# Nanobody substitutions at the surface of a NUDIX domain protein

The surface covered by the nanobody spans a helix, a strand and neighbouring loops of a NUDIX domain protein from Rhodobacterales. All structures and binding outcomes here are computed, and none has been measured.

Target sequence: MSPMPRVAPSGGRKSFVMPVHTQLAALCHRKGKKGREVLLVTSSNGRWILPKGWPIDGLNSCDAAMVEAWEEAGVKKGKVSRKALGSFLSTKLSSEGDEEPCLTKVYAIKVQKTLEDYPESDRRDRIWVSPTKAAKMVTEDGLRALLLDL

Starting nanobody: QVQLVESGGGSVQAGGSLRLSCAASGNTGRIVIMGWFRQGPGKEREGVASINLFADYEYYTDSVKGRFTISQDNAKNTIYLQMNSLKPEDTAMYFCAGFAPGRKEGNPRRYSIYWGRGTQVTVSS

Computed backbone of the complex, before any changes:
Amino acid sequence: MSPMPRVAPSGGRKSFVMPVHTQLAALCHRKGKKGREVLLVTSSNGRWILPKGWPIDGLNSCDAAMVEAWEEAGVKKGKVSRKALGSFLSTKLSSEGDEEPCLTKVYAIKVQKTLEDYPESDRRDRIWVSPTKAAKMVTEDGLRALLLDL
Amino acid sequence: QVQLVESGGGSVQAGGSLRLSCAASGNTGRIVIMGWFRQGPGKEREGVASINLFADYEYYTDSVKGRFTISQDNAKNTIYLQMNSLKPEDTAMYFCAGFAPGRKEGNPRRYSIYWGRGTQVTVSS
């Protein structure tokens, strides 16, 4: 399997390189009765995604992924990997409405405890599903590939 | 508003033990890492140990590994530092710190640090 290629510079508007943004995501997993399950949450647009967000200044990436898992999905305790499981490319709308490339680094978290009351529980749904079902629910091809390779 | 209150400092002979406590109060729900820093006579404040409250990751500076243990009691919003085999060079003012991510704005996201007032540890020969 080939590694993800680097984002090639291209300018559909002008001939200059758009910056690549980095986000950090949490692939929260647990052992269920029918095998491994992963945790998805809803975005503001109702799409199923991993918990994710921007880097946190002064915090290493795996700790930042744990923060997003807590705030967005209620993961209170878990074992987070120090190295990213993988990454995938997507786009993010800038404040000016432009689509900008975004590299999302994914950190695996073996979940030990979740809570029902957490910072974003009133605005996000969450669901535990098999990796195969999760792959059918998400939209990014690179994320789908990561989920199927579990 | 977050307040961190240390306790458990004091004087002990070399080879002895002390247990520090740090109780967090106020709006503590956003704190994700807590830890201990120390400042010895004529030295800069340095990190000693920290714990990720969610992942139970413990980090130690090399000079205390094997001798100091950080732990937490989530029900009391409190962390502890068990200090064994104390040496005179461990003499310092020990400060509790709490680390909280800021608002979900910006790239990168900001990070706040809350400090306690410190507790003195003195290790005599």

Numbering is sequential along each chain, not by an antibody scheme. Substitutions are always in the nanobody, and each variant is compared with the working design, the best so far. The starting design has no reliably modelled pose.

## 1. A55S

A55 lies in CDR2 and has no contacts that can be assigned. Serine greatly improves predicted binding and enters the working design. A defined pose appears, with the S55 backbone hydrogen-bonded to target K79. That bond does not require the new hydroxyl, so it leaves the size of the gain unexplained.

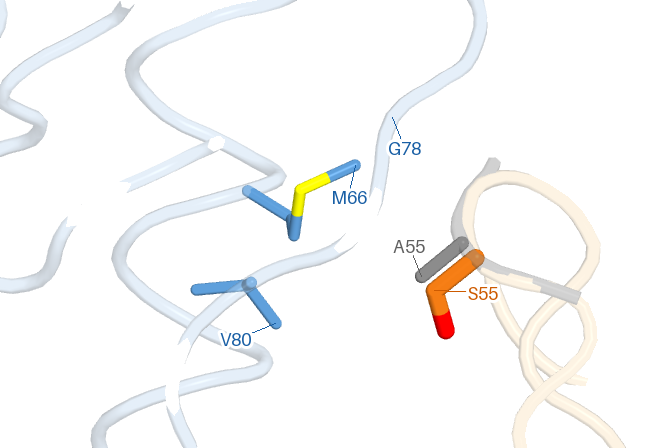
A55S near target M66, G78 and V80, with the old side chain gray, the new one orange and target residues blue. In every panel, a dashed line is a polar contact in that particular model; only those that persist from model to model count as bonds in the text.

## 2. P101T

In CDR3, P101 rests against target I56 and V67. Threonine is predicted to impair binding. It retains only V67, while nanobody Y59 and F99 lose target P3 and P5, respectively. Proline's rigid, nonpolar ring probably suits this hydrophobic patch better.

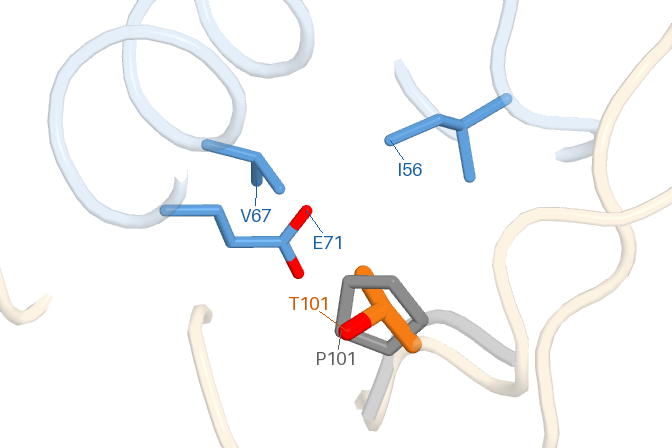
P101T with target I56, V67 and E71.

## 3. N52H

N52 of CDR2 forms a hydrogen bond with target D63. With histidine, predicted binding is sharply reduced and no dependable pose remains. The larger ring may be unable to reproduce the amide's bonding geometry.

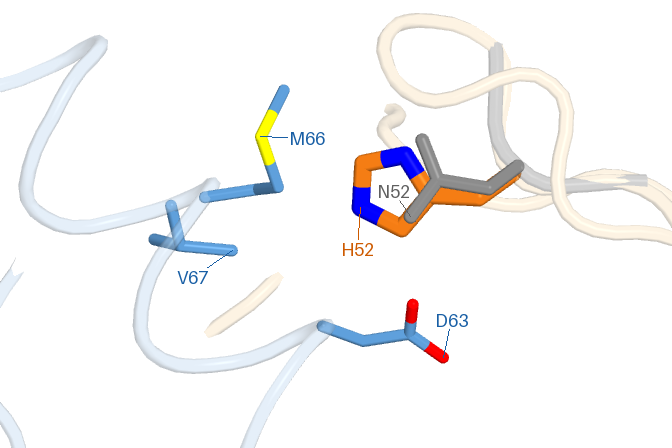
N52H, overlaid on the earlier pose, with target D63, M66 and V67.

## 4. S55T and D56H

In CDR2, the S55 backbone bonds to target K79, and D56 grazes target K77 and K79. The pair greatly reduces predicted binding, leaving the pose unresolved. Branching at position 55 or loss of negative charge near the lysines could be responsible.

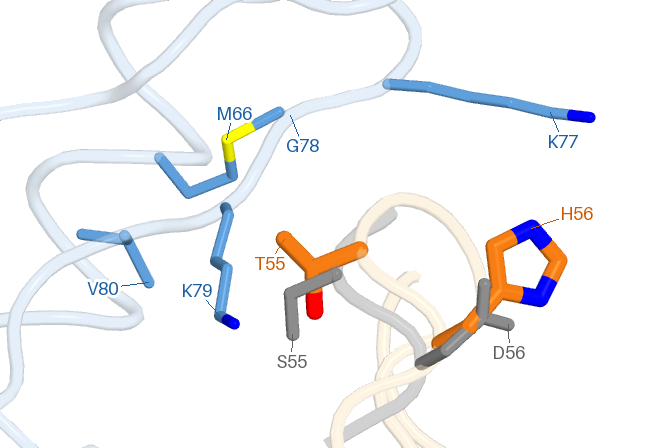
S55T and D56H with target M66 and K77 through V80.

## 5. G29S

G29 in CDR1 only brushes target W70. Predicted binding is essentially unchanged, and the working design keeps glycine. Serine makes the same marginal contact, consistent with a peripheral position.

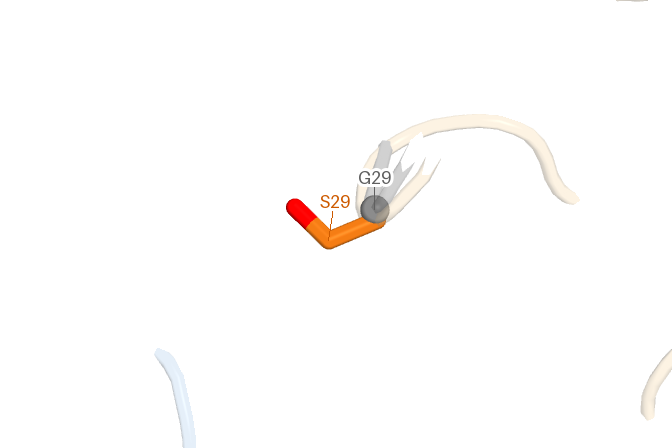
G29S, with no target residue near enough to draw.

## 6. V32F and N107G

V32 in CDR1 contacts target V67, while N107 in CDR3 lies against target W54. Predicted binding is improved, and both substitutions are carried forward.

F32 reaches target L59 as well as V67, whereas G107 scarcely meets W54. Nanobody F54, P108 and Y111 gain target V67, W54 and I56, respectively. Nanobody P101 loses target I56, and P108 leaves target P55 and D57. Fuller hydrophobic coverage is a plausible cause, although neither substitution is tested alone.

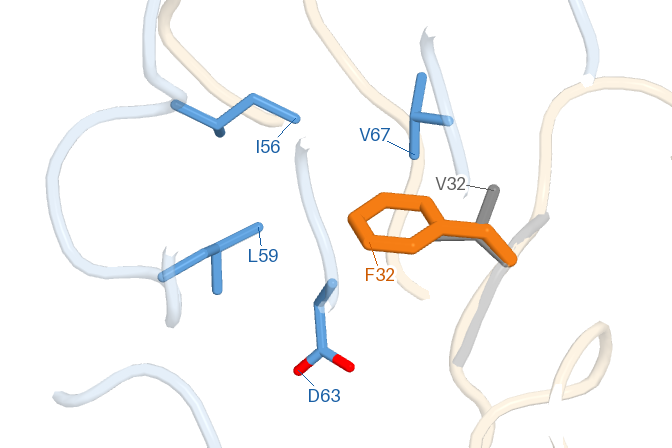
V32F with target I56, L59, D63 and V67.

## 7. Y111F

Y111 of CDR3 packs against target P5, I56 and L59. Removing its hydroxyl reduces predicted binding. F111 sits on target G58 instead, while nanobody I33 loses target D63 and nanobody F54 loses target M66 and V67. The hydroxyl may help orient the ring, though no hydrogen bond to the target accounts for this.

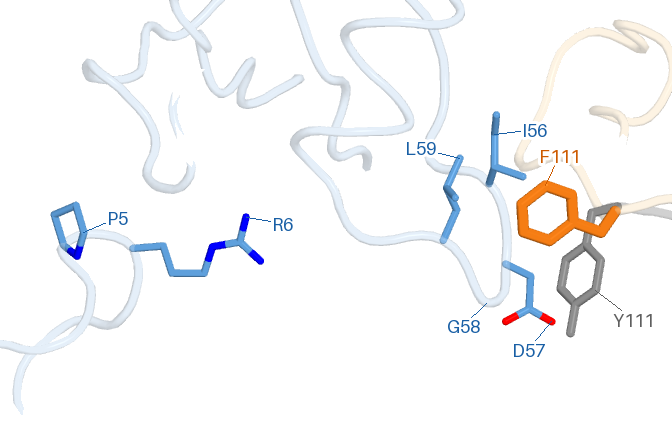
Y111F with target P5, R6 and I56 through L59.

## 8. S50Y and Y59F

In CDR2, S50 lightly touches target M4, and Y59 rests on target P3. Together the substitutions are predicted to impair binding.

Y50 hydrogen-bonds to target N60 and D63, nanobody S55 gains target M66, and nanobody D56 forms a salt bridge with target K79. However, F59 has no stable contact, nanobody F54 loses target V67, and nanobody Y57 loses its packing and hydrogen bond at target V80. These losses appear to outweigh the gains.

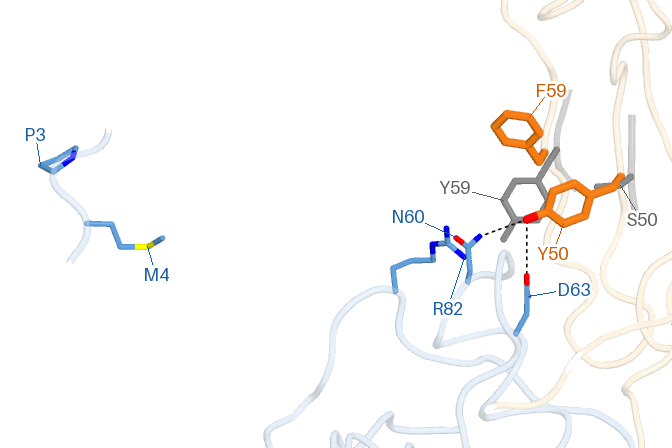
S50Y and Y59F with target P3, M4, N60, D63 and R82.

## 9. F54Q and Y57F

F54 in CDR2 covers target M66, V67, W70 and K76 and bonds backbone to backbone with G78. Nearby Y57 lies along target K79, V80 and R82, hydrogen-bonding to the V80 backbone. Predicted binding stays about the same, and neither substitution is retained.

Q54 keeps target M66 and G78 and adds hydrogen bonds to the M66 and V75 backbones. F57 keeps only target R82. Nanobody D56 pairs with target K79, and nanobody Y59 packs against and bonds to target N60. New polar contacts may offset the lost packing.

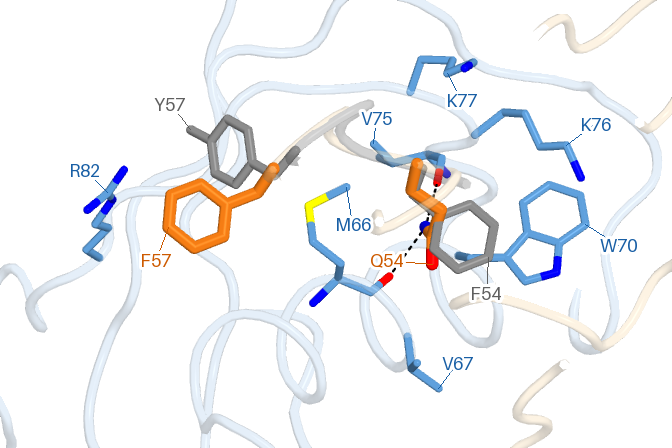
F54Q and Y57F with target M66, V67, W70, V75, K76, K77 and R82.

## 10. G35F and Y57M

G35 in CDR1 has no persistent target contact, while Y57 spans target K79, V80 and R82. Predicted binding falls steeply.

The pose shifts, with M57 touching only target R82 and F35 still making no stable contact. Nanobody F32 trades target L59 for M66 and W70, and nanobody F54 loses M66. Since F57 was tolerated with the same reduced contact, at least alongside Q54, crowding within the nanobody by F35 is a possible cause.

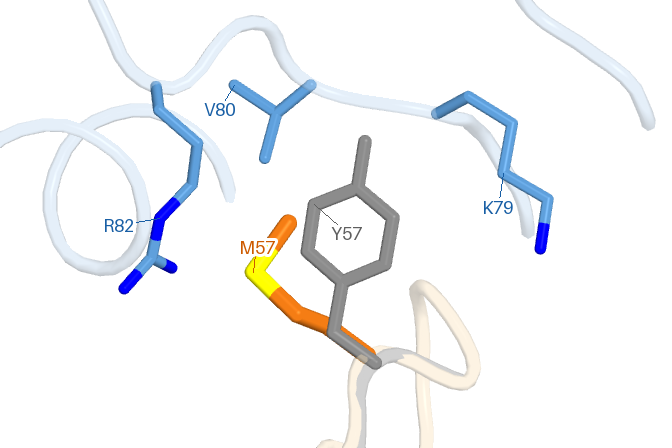
Y57M with target K79, V80 and R82.

## 11. G35S and P108K

G35 lacks a regular target partner, and P108 in CDR3 sits against target W54. This variant is predicted to impair binding severely.

K108 still meets W54 and S35 gains no partner, but the pose moves. Nanobody R30 replaces K104 in a salt bridge with target E71, and nanobody F54 loses target M66 and V67. Either a side chain at position 35 or the loss of proline's rigidity could reshape the binding face.

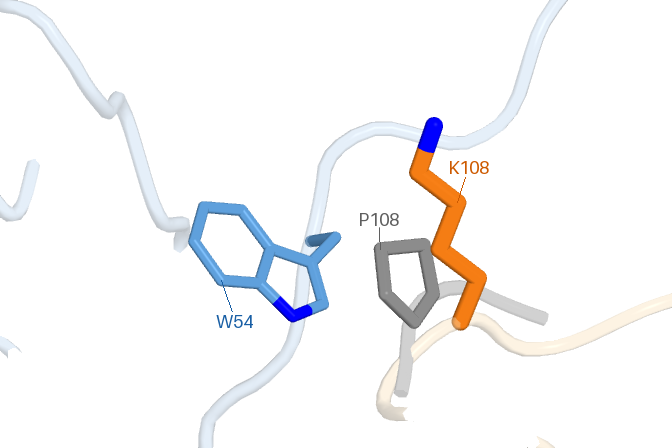
P108K beside target W54, with the earlier nanobody overlaid on the new pose.

## 12. P101D and G107D

In CDR3, P101 contacts target V67 and G107 skims target W54. Predicted binding is greatly reduced, and no credible pose is found. The aspartates probably fit poorly against nonpolar side chains and may be repelled by nearby target glutamates such as E71.

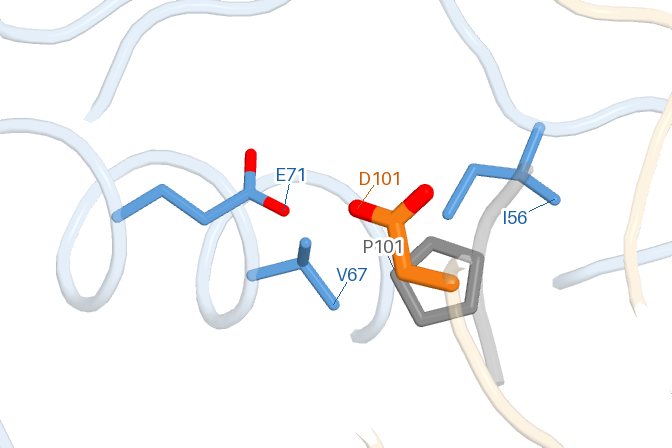
P101D, overlaid on the earlier pose, with target I56, V67 and E71.

## 13. Y57N and F99Y

Y57 packs along target K79, V80 and R82 and bonds to the V80 backbone, while F99 in CDR3 touches target P5. The pair is predicted to improve binding and joins the working design.

N57 preserves the V80 hydrogen bond without the ring's packing, and Y99 lies on target L59. Nanobody F32 gains target I56, S55 gains target M66, and the nanobody E58 backbone bonds to target R82. The interface may settle more snugly, but the credit cannot be divided between the substitutions.

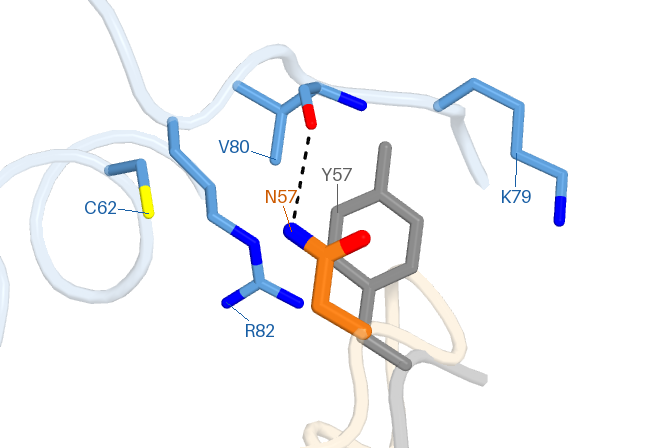
Y57N with target C62, K79, V80 and R82.

## 14. N57I and Y59S

N57 bonds to the target V80 backbone, and Y59 now bonds to target N60 and rests on R82. Predicted binding is reduced. I57 only grazes target V80 and R82, S59 has no lasting contact, and nanobody F54 loses target V67. Isoleucine cannot form a side-chain hydrogen bond, and serine is probably too short to replace tyrosine.

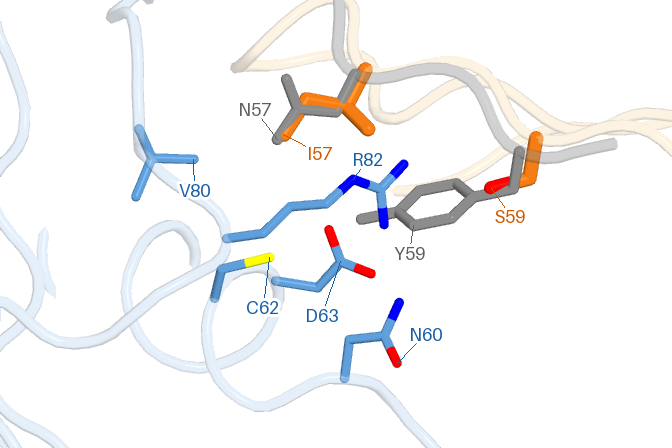
N57I and Y59S with target N60, C62, D63, V80 and R82.

## 15. I33V and P108L

I33 in CDR1 packs against target D63, and P108 against target W54. The result is a large reduction in predicted binding.

V33 makes only glancing contact with target L59 and D63, while L108 moves to target P55 and D57. Nanobody Y111 gains target D57 and G58, but nanobody F32, F54 and Y99 lose target I56, V67 and L59, respectively. A shorter side chain and a looser CDR3 may both disturb the hydrophobic packing.

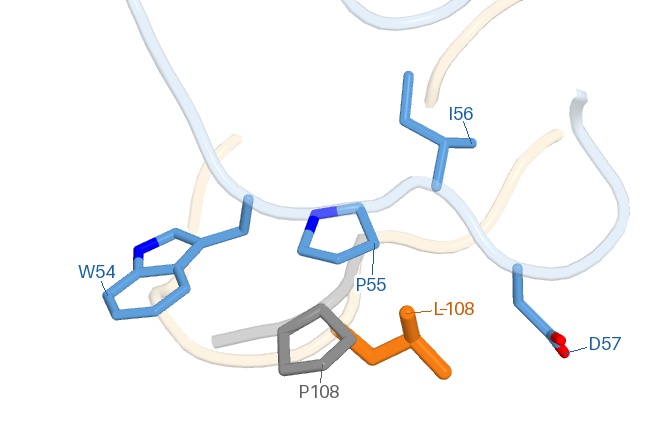
P108L with target W54, P55, I56 and D57.

## 16. D56Q and E58Y

In CDR2, D56 brushes target K77 and K79, and the E58 backbone bonds to target R82. These substitutions are predicted to impair binding. Q56 still grazes K79 and Y58 keeps the backbone bond, but nanobody F54 loses target V67. The local contacts explain little, though removing negative charge may weaken attraction to this basic edge.

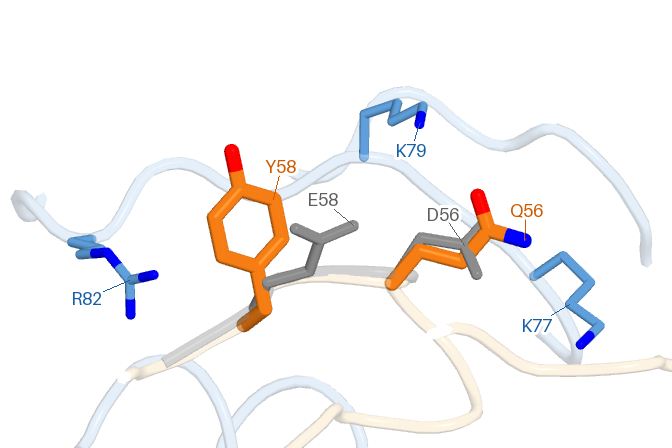
D56Q and E58Y with target K77, K79 and R82.

## The final design

The best design is variant 13, which carries V32F, A55S, Y57N, F99Y and N107G. Its predicted binding is greatly improved over the start, and its interface is modelled with confidence.

Final nanobody: QVQLVESGGGSVQAGGSLRLSCAASGNTGRIFIMGWFRQGPGKEREGVASINLFSDNEYYTDSVKGRFTISQDNAKNTIYLQMNSLKPEDTAMYFCAGYAPGRKEGGPRRYSIYWGRGTQVTVSS

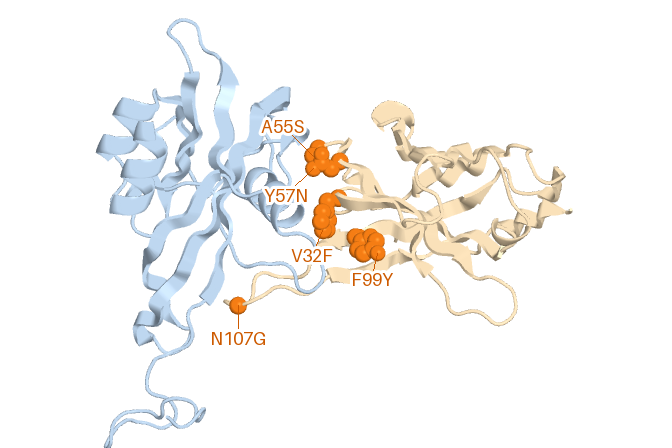
The final complex, with the target pale blue, the nanobody pale orange and side chains that differ from the start as orange spheres.

## What the target wants

The predictions favor nonpolar coverage of target I56, L59 and V67, supplied by nanobody F32, Y99, P101 and Y111. Nanobody F54 extends this cover to target M66 and W70, although glutamine is tolerated there alongside Y57F. Nanobody I33 fits against target D63, and P108 against target W54.

In CDR2, they favor small serine at 55, an amide at 52 for target D63, another at 57 for the target V80 backbone, and tyrosine at 59 for target N60 and R82. The backbones of nanobody L53, F54 and E58 bond to target K77, G78 and R82, respectively.

In CDR3, positive charge complements the target's acidic patch. Nanobody K104 forms salt bridges with target E68, E71, E72 and E120, despite nearby R124. Nanobody R109 pairs with target E68 and E71 and bonds backbone to backbone with P55 and D57. Neither position was varied.

The predictions disfavor histidine at nanobody position 52, phenylalanine at 111 and threonine at 101. On evidence from paired substitutions only, they also argue against adding acids to CDR3, removing them from CDR2, shortening I33, or replacing G35, Y59 or P108.